# Shaping a minibinder against a bacterial CoA transferase

The target was subunit B of a bacterial 3-oxoadipate–succinyl-CoA transferase. Its site combined helices rich in leucine with neighbouring loops and scattered charged residues.

Target sequence: MSDRISAGFTADEIMTVVTARHIADGDTVFIGTGLPMVAAYLAKATHAPGVALMFESGVLDPRPRSIAKAVGDPRLISTARRTSGMLDSLLMLHGGRVDLGVLGCAQIDRFGNVNTTAIGSYQRPSTRLPGSGGANDIASCARRHLIVARHSRRTFVERVDYLTTPGHLTGPGARERAGLPGGGPVGVVTDLCEFGFDPATREMVIATVHPGVTVDDVYAATGFDVGTAPDLHETPPPSAAELDILRTRIDPDGVYLKPNRNR

Starting binder, with 84 residues and three helices: MTIEERKEKLLEAFYEFDDLFLKFAEKRNPKKSKEAVEAMVQGSRKALKDFVLDTYKTSDDPKLLDVMIEQFEEAIEYLKEELR

Modelled complex:
């Protein structure tokens, strides 16, 4: 609660910037709406102009013949987009063509295992993929994934109520024994900090704390004991250029990020 | 084609896609057993199958069925190229 640094940015803005920093130029990224989408556009406008984005509505360039036949009928458009989304997602994810998935959560444990209770429109990728949800396929198949979440003891729990989305499961080697092809979660971005995962234990460790946040603030908001990375440091704050792009080009009306009184 | 013929064609296209998709997943995971690969993709294959079967049972719209058939045929063509 004590604030040592006067921050010229909001929690949503630093979460967005940190998420965007995980996107490398040339990556294929599977992304939902909301903050992850804003982060993807920030990355594309800055350091990753060559990023290929896959959204909940399917790929940005759907197969033209099939969609063109459906365009004249609203009932057909919805089904055709869902079918296209399911097929493209299966082929891209299981073809090893997705570098990064960006996921949310309702609960998350020390190994990055996730329970999602959100079945709204922003989770449509999970309902478009065959199976228990798109988040499960992304977490299983993407070369890596990132989790973005509000930080509270209700979310960061000792044990998730229901495992919908695999992290590192029970620890080292567990993903491999379960046959999961992707590398699993590489980080968790919150409004307080960024977590990494310890390579020896596969447990969350605090990698950075955002300006004005202490490690004790993170402990208080986390429902399990969590360690720190050897190189624990302050999260590099958003640059003036990043903030300008976010506030004037990407989300000028504050639709996706909490309002910061943009005029 | 009749609606029943369209429904049959859609189901045949799904099963052809599903078989090719499993082979594609096996090709992409050469260090895993066939059993391990099948377990890995089982949930996604089942969800697609359930979606197709629900459409088969509940749709009488020939335009919808034709669009879905074409979508599966395009995916099959892609998979055949990848498996060549």
């Amino acid at each position: 609660m004590s604030d040592r640094i006067s921050a010229g940015f909001t929690a949503d803005e630093i979460m967005t910037v940190v998420t965007a920093r995980h996107i490398a130029d040339g990556d294929t990224v599977f992304i939902g709406t909301g903050l992850p989408m804003v982060a993807a556009y920030l990355a594309k406008a800055t350091h990753a102009p060559g990023v290929a984005l896959m959204f909940e509505s399917g790929v940005l360039d759907p197969r033209p013949r099939s969609i063109a036949k459906a365009v004249g009928d609203p009932r057909l458009i919805s089904t055709a987009r869902r079918t296209s989304g399911m097929l493209d997602s299966l082929l891209m994810l299981h073809g090893g063509r997705v570098d990064l998935g960006v996921l949310g959560c309702a609960q998350i444990d020390r190994f990055g295992n996730v329970n999602t209770t959100a079945i709204g429109s922003y989770q449509r990728p999970s309902t478009r993929l065959p199976g228990s949800g798109g988040a499960n396929d992304i977490a299983s198949c993407a070369r890596r994934h990132l989790i973005v979440a509000r930080h509270s003891r209700r979310t960061f729990v000792e044990r998730v109520d229901y495992l919908t989305t695999p992290g590192h499961l029970t620890g080292p080697g567990a993903r491999e024994r379960a046959g999961l092809p992707g590398g699993g979660p590489v980080g968790v971005v919150t409004d307080l900090c960024e977590f990494g995962f310890d390579p020896a234990t596969r447990e969350m460790v605090i990698a950075t704390v955002h300006p004005g946040v202490t490690v004790d603030d993170v402990y208080a908001a986390t429902g399990f004991d969590v360690g720190t990375a050897p190189d624990l440091h302050e999260t590099p704050p958003p640059s003036a250029a990043e903030l300008d792009i976010l506030r004037t080009r990407i989300d000028p009306d504050g639709v996706y990020l909490k309002p910061n009184r943009n005029r | 084609m009749t609606i029943e013929e369209r429904k049959e064609k859609l189901l045949e296209a799904f099963y052809e896609f599903d078989d090719l998709f499993l082979k594609f997943a096996e090709k992409r995971n050469p260090k895993k057993s066939k059993e391990a690969v099948e377990a890995m993709v089982q949930g996604s294959r089942k969800a697609l199958k359930d979606f197709v079967l629900d459409t088969y049972k509940t749709s009488d719209d020939p335009k919808l069925l034709d669009v879905m058939i074409e979508q599966f045929e395009e995916a099959i063509e892609y998979l055949k190229e990848e498996l060549r």

The structures and binding effects described here, however plausible, were computed rather than measured. Each mutant was compared with the template, the best binder so far.

## Mutant 1

The swaps were F to Y at position 17, F to N at 21, R to V at 28 and K to E at 32. Between them, the phenylalanines had covered target L87, L90, L91 and H94. The arginine had hydrogen-bonded to target G95, and the lysine had grazed G179.

Against the template, predicted binding was far inferior. No reliable pose emerged, perhaps because the hydrophobic face of binder helix 1 was disrupted.

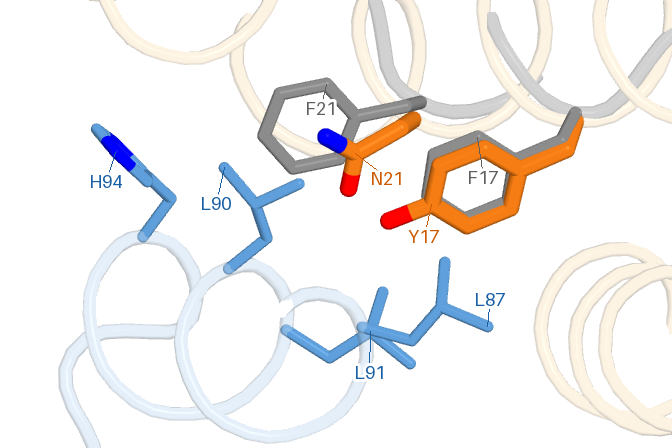
F to Y at 17 and F to N at 21 on the earlier pose (old side chains gray, new orange), with target L87, L90, L91 and H94 (blue). Each close-up shows one of several predicted models, with close polar atoms joined by dashes; some don't hold up in repeat predictions, and the text doesn't count them.

## Mutant 2

This combined F to R at position 17, R to L at 28, E to D at 70 and Y to H at 78. The aromatics had touched the target's leucines, the arginine its G95, and the glutamate had salt-bridged its K69.

The swaps left a much weaker predicted binder, without a dependable pose. Placing charge against the leucines was one plausible cause.

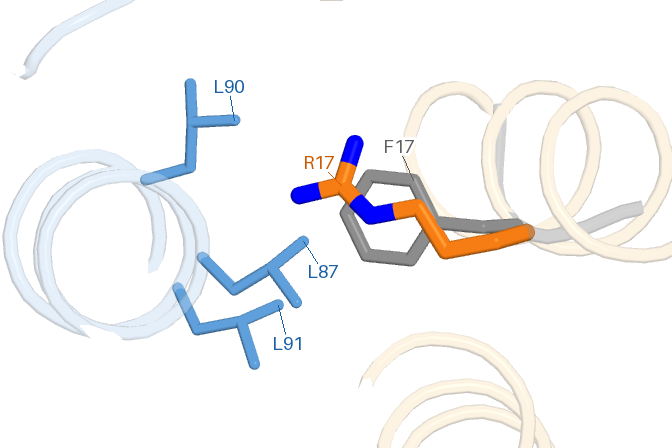
F to R at 17 on the earlier pose, with target L87, L90 and L91.

## Mutant 3

Next came M to L at position 40, S to L at 44, L to M at 48 and L to I at 64. The originals had contacted, respectively, target P181, D137 (by hydrogen bond), M86, and L76 with T79.

The set seemed to help predicted binding and became the template. Binder L44 packed against target S89, L90, G134 and D137, while L40 added target C141 and M48 added target L87 and L90. Greater nonpolar burial probably contributed.

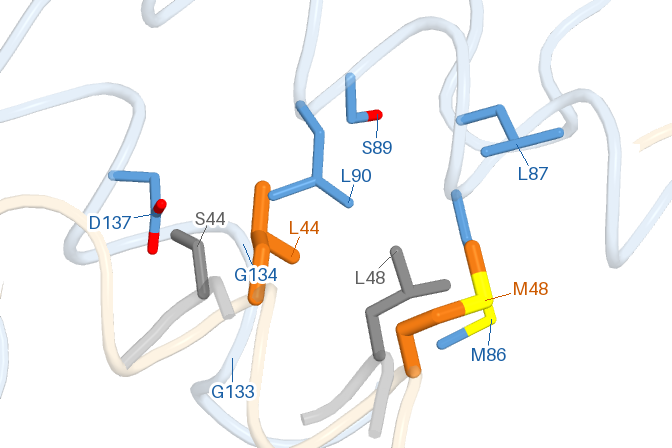
S to L at 44 and L to M at 48, with target M86, L90 and D137.

## Mutant 4

V to T at position 41 accompanied M to L at 48, a reversion. The valine had touched target H94, the methionine M86, L87 and L90.

Modelled binding was superior to the template's, and both swaps were kept. Binder T41 retained target H94, while L48 lost target L87, so the contacts did not explain the gain.

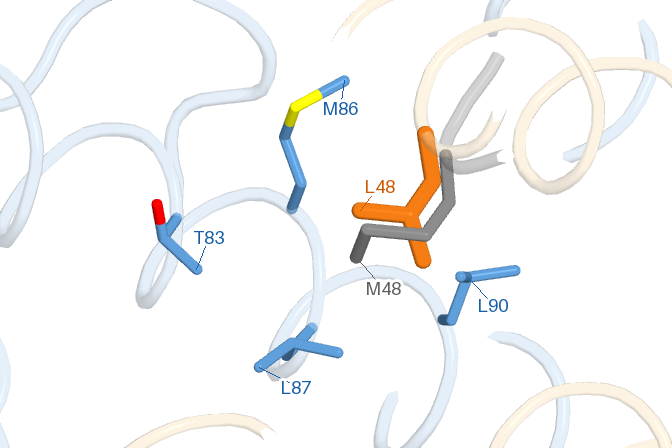
M to L at 48, with target M86, L87 and L90.

## Mutant 5

The swaps were L to E at position 44 and L to K at 79. The first leucine had nestled by target L90 and D137, the second against L91.

They left a far weaker predicted binder that could not be placed reliably. Both put charge against nonpolar surface, and target D137 may have repelled the glutamate.

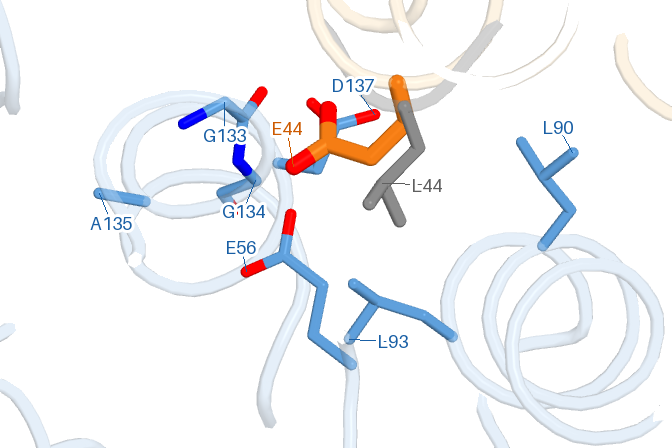
L to E at 44 on the earlier pose, with target L90, G134 and D137.

## Mutant 6

F to Y at position 21 came with T to G at 41. Both originals had touched target H94, the phenylalanine also L90 and L91.

The pair seemed to hurt modelled binding badly. The tyrosine hydrogen-bonded to target H94 and the L90 backbone, while the glycine made little contact. Burying a hydroxyl may have cost more than it returned, or glycine may have loosened helix 2.

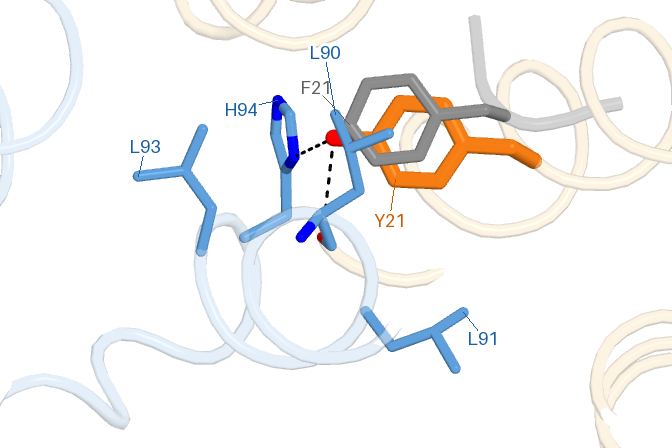
F to Y at 21, with target L90, L91 and H94.

## Mutant 7

This paired L to E at position 40 with F to L at 51. The leucine had rested on target C141 and P181, the phenylalanine on R82, T83 and M86.

Computed binding fell far below the template's. Binder L51 kept the same partners, but E40 only brushed the target, suggesting a cost from lost packing, though neither swap was tested alone.

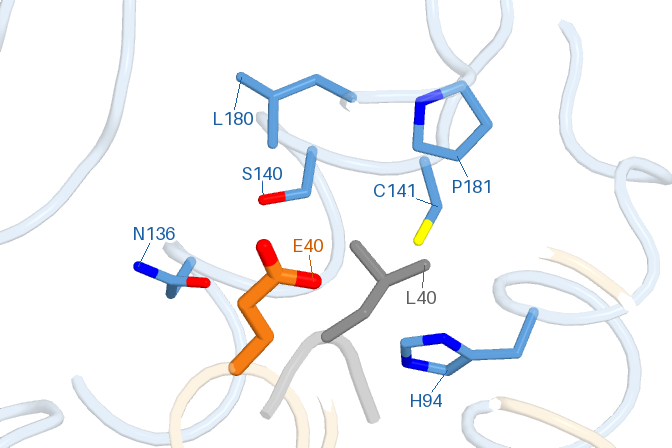
L to E at 40, with target S140, C141 and P181.

## Mutant 8

The swaps were K to L at position 32 and A to I at 47. The lysine had hydrogen-bonded to the target's G179 backbone, and the alanine had scarcely reached M86.

They produced a stronger predicted binder, the new template. Binder L32 still lay against target G179, and I47 met target M86 and G133, probably filling space that alanine had left empty.

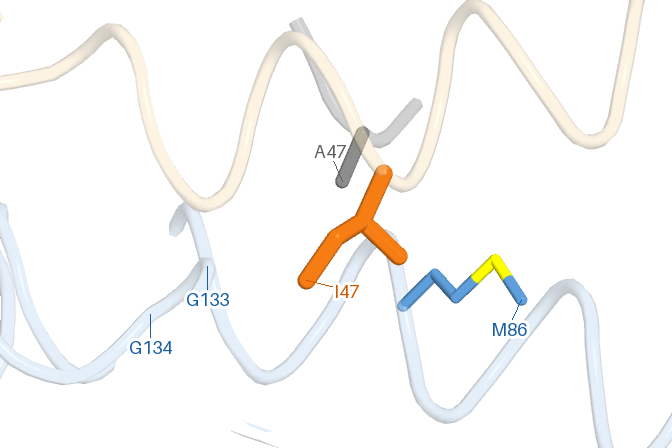
A to I at 47, with target M86, G133 and G134.

## Mutant 9

F to K at position 21 joined F to I at 51. The first ring had covered target L90, L91 and H94, the second R82, T83 and M86.

This appeared to damage predicted binding severely, leaving no trustworthy pose. Losing both rings while bringing charge to the leucines was the likely reason.

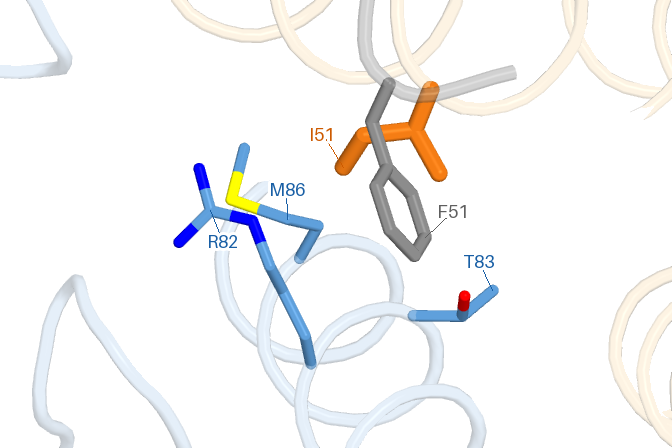
F to I at 51, with target R82, T83 and M86.

## Mutant 10

This carried F to K at positions 17 and 21, T to H at 41 and I to K at 64. The phenylalanines had shared the target's leucine patch, the threonine had touched its H94, and the isoleucine its L76.

Beside the template, modelled binding was far inferior. The pose was uncertain, plausibly because lysines suited these nonpolar contacts poorly.

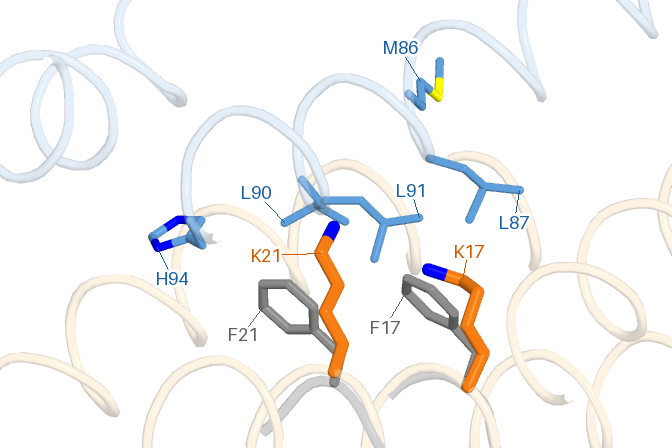
F to K at 17 and 21 on the earlier pose, with target L87, L90, L91 and H94.

## Mutant 11

The swaps were F to W at position 24 and I to V at 64. The originals had touched target G95 and L76, respectively.

They made a stronger predicted binder and were carried forward. Binder V64 kept target L76, while W24 spanned target L91, H94 and G95. The broader ring probably extended the hydrophobic interface, though binder E70 lost its salt bridge.

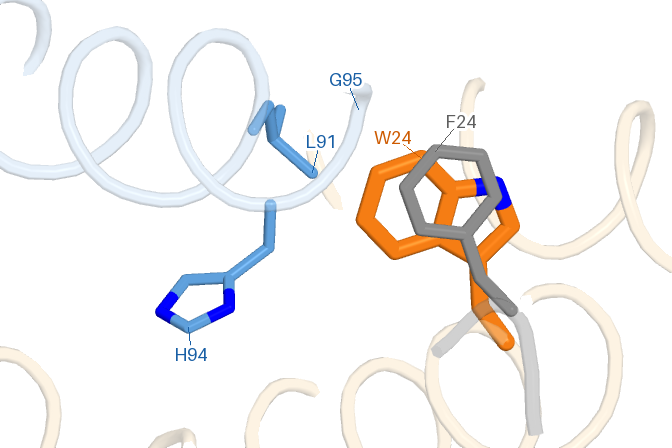
F to W at 24, with target L91, H94 and G95.

## Mutant 12

Here were F to S at position 17, G to A at 43, E to M at 70 and F to W at 72. Both phenylalanines had touched target L87. The glycine backbone had hydrogen-bonded to target D137, the glutamate to S66.

The combination seemed very harmful to computed binding. Without a credible pose, lost packing could not be distinguished from crowding.

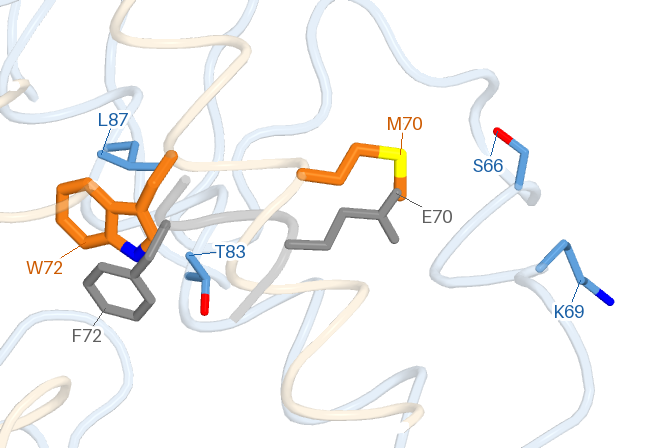
F to W at 72 and E to M at 70, with target S66, K69, T83 and L87.

## Mutant 13

E to K at position 4 accompanied Q to A at 42. The glutamate had made no lasting contact, and the glutamine had skimmed target D137.

Predicted binding was about level with the template's, and the template stayed. Contacts were unchanged, presumably because both positions lay outside the interface core.

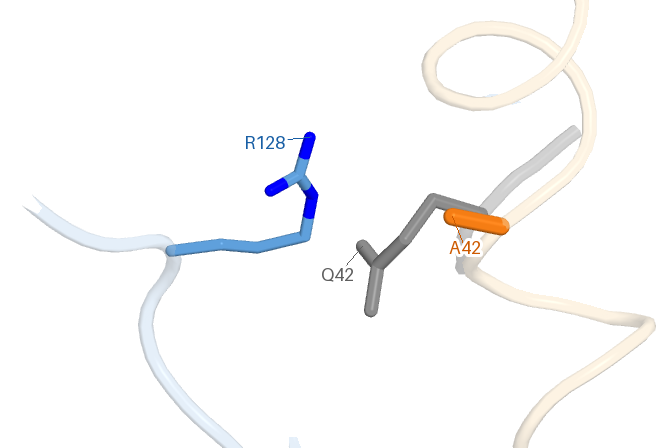
Q to A at 42, with target R128.

## Mutant 14

The swaps were W to L at position 24 and D to Q at 66. The tryptophan had covered target L91, H94 and G95, while the aspartate had grazed K69.

They left a weaker predicted binder. Neither new residue held a steady contact, and binder R28 lost its hydrogen bonds to the target's H94 and G95 backbone. Leucine was probably too short to reach.

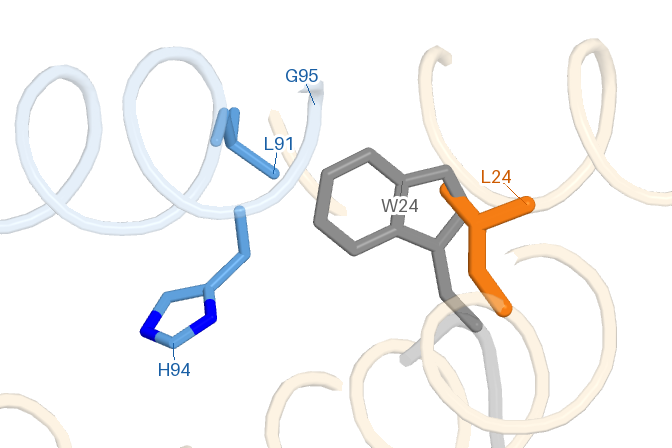
W to L at 24, with target L91, H94 and G95.

## Mutant 15

L to D at position 32 came with F to L at 51. The leucine had touched target G179, the phenylalanine R82, T83 and M86.

The pair seemed to hurt predicted binding greatly. Binder D32 kept its partner, but L51 lost target M86, and binder L48 lost target L87 and L90. The ring may have supported neighbouring packing, although it was never replaced alone.

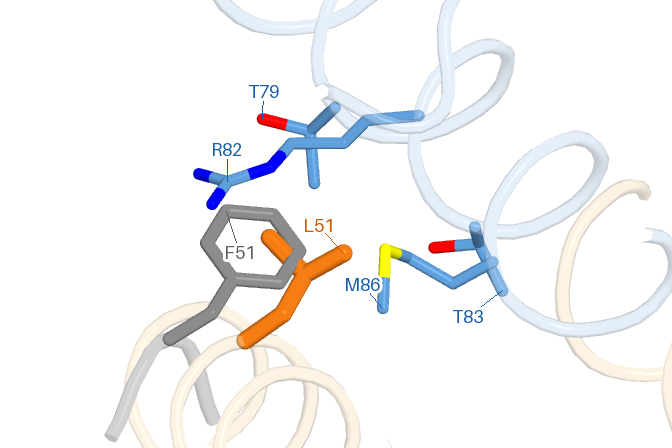
F to L at 51, with target R82, T83 and M86.

## Mutant 16

The swaps were L to S at position 44 and I to E at 47. The leucine had contacted target F30, L90, G134 and D137, the isoleucine E56 and G133.

Against the template, computed binding was far inferior. The serine hydrogen-bonded to target D137 and the glutamate to the G131 and G133 backbone, apparently too little to repay the lost packing.

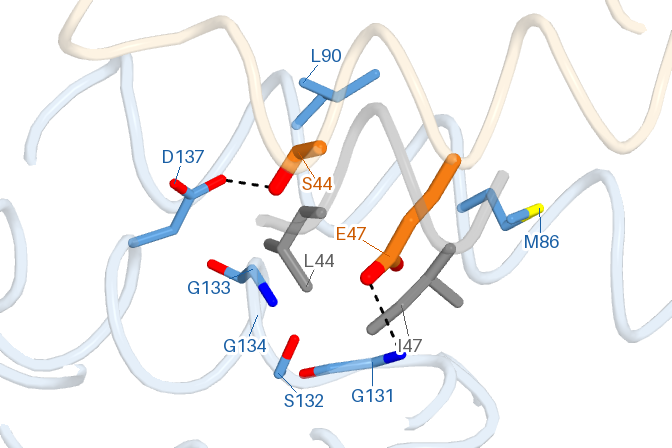
L to S at 44 and I to E at 47, with target L90, G131, G133 and D137.

## What the target favored

Mutant 11 was the best design, predicted to bind far better than the start and modelled in a confident pose. Its new residues were W24, L32, L40, T41, L44, I47 and V64.

Final sequence: MTIEERKEKLLEAFYEFDDLFLKWAEKRNPKLSKEAVEALTQGLRKILKDFVLDTYKTSDDPKVLDVMIEQFEEAIEYLKEELR

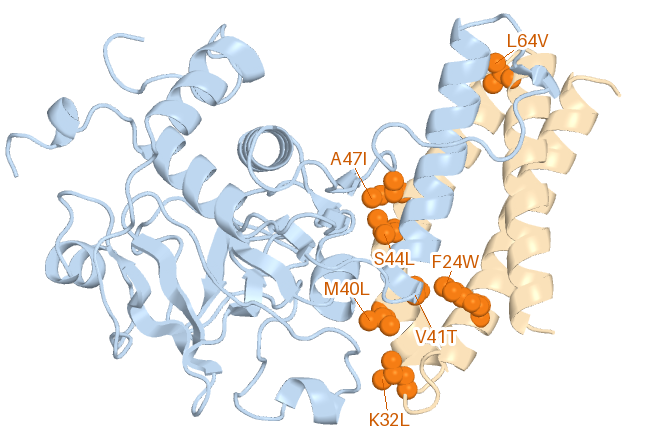
The final complex, with the target pale blue, the binder pale orange and changed side chains as orange spheres.

The predictions favored aromatic binder residues F17, F21 and W24 over the target's L87, L90, L91 and H94 patch, with binder R28 bonding to the adjoining backbone. On helix 2, they favored aliphatic side chains at 40, 44, 47 and 48, threonine at 41 beside target H94, and phenylalanine at 51 against target M86. Helix 3 added nonpolar packing through V64, V67, F72, Y78 and L79, and hydrogen bonds through E70 and Q71.

They disfavored charged or small polar residues at the hydrophobic contacts, even where new hydrogen bonds formed, and the loss of rings at 24 and 51. Since swaps always came in groups, each single-position preference remained an inference.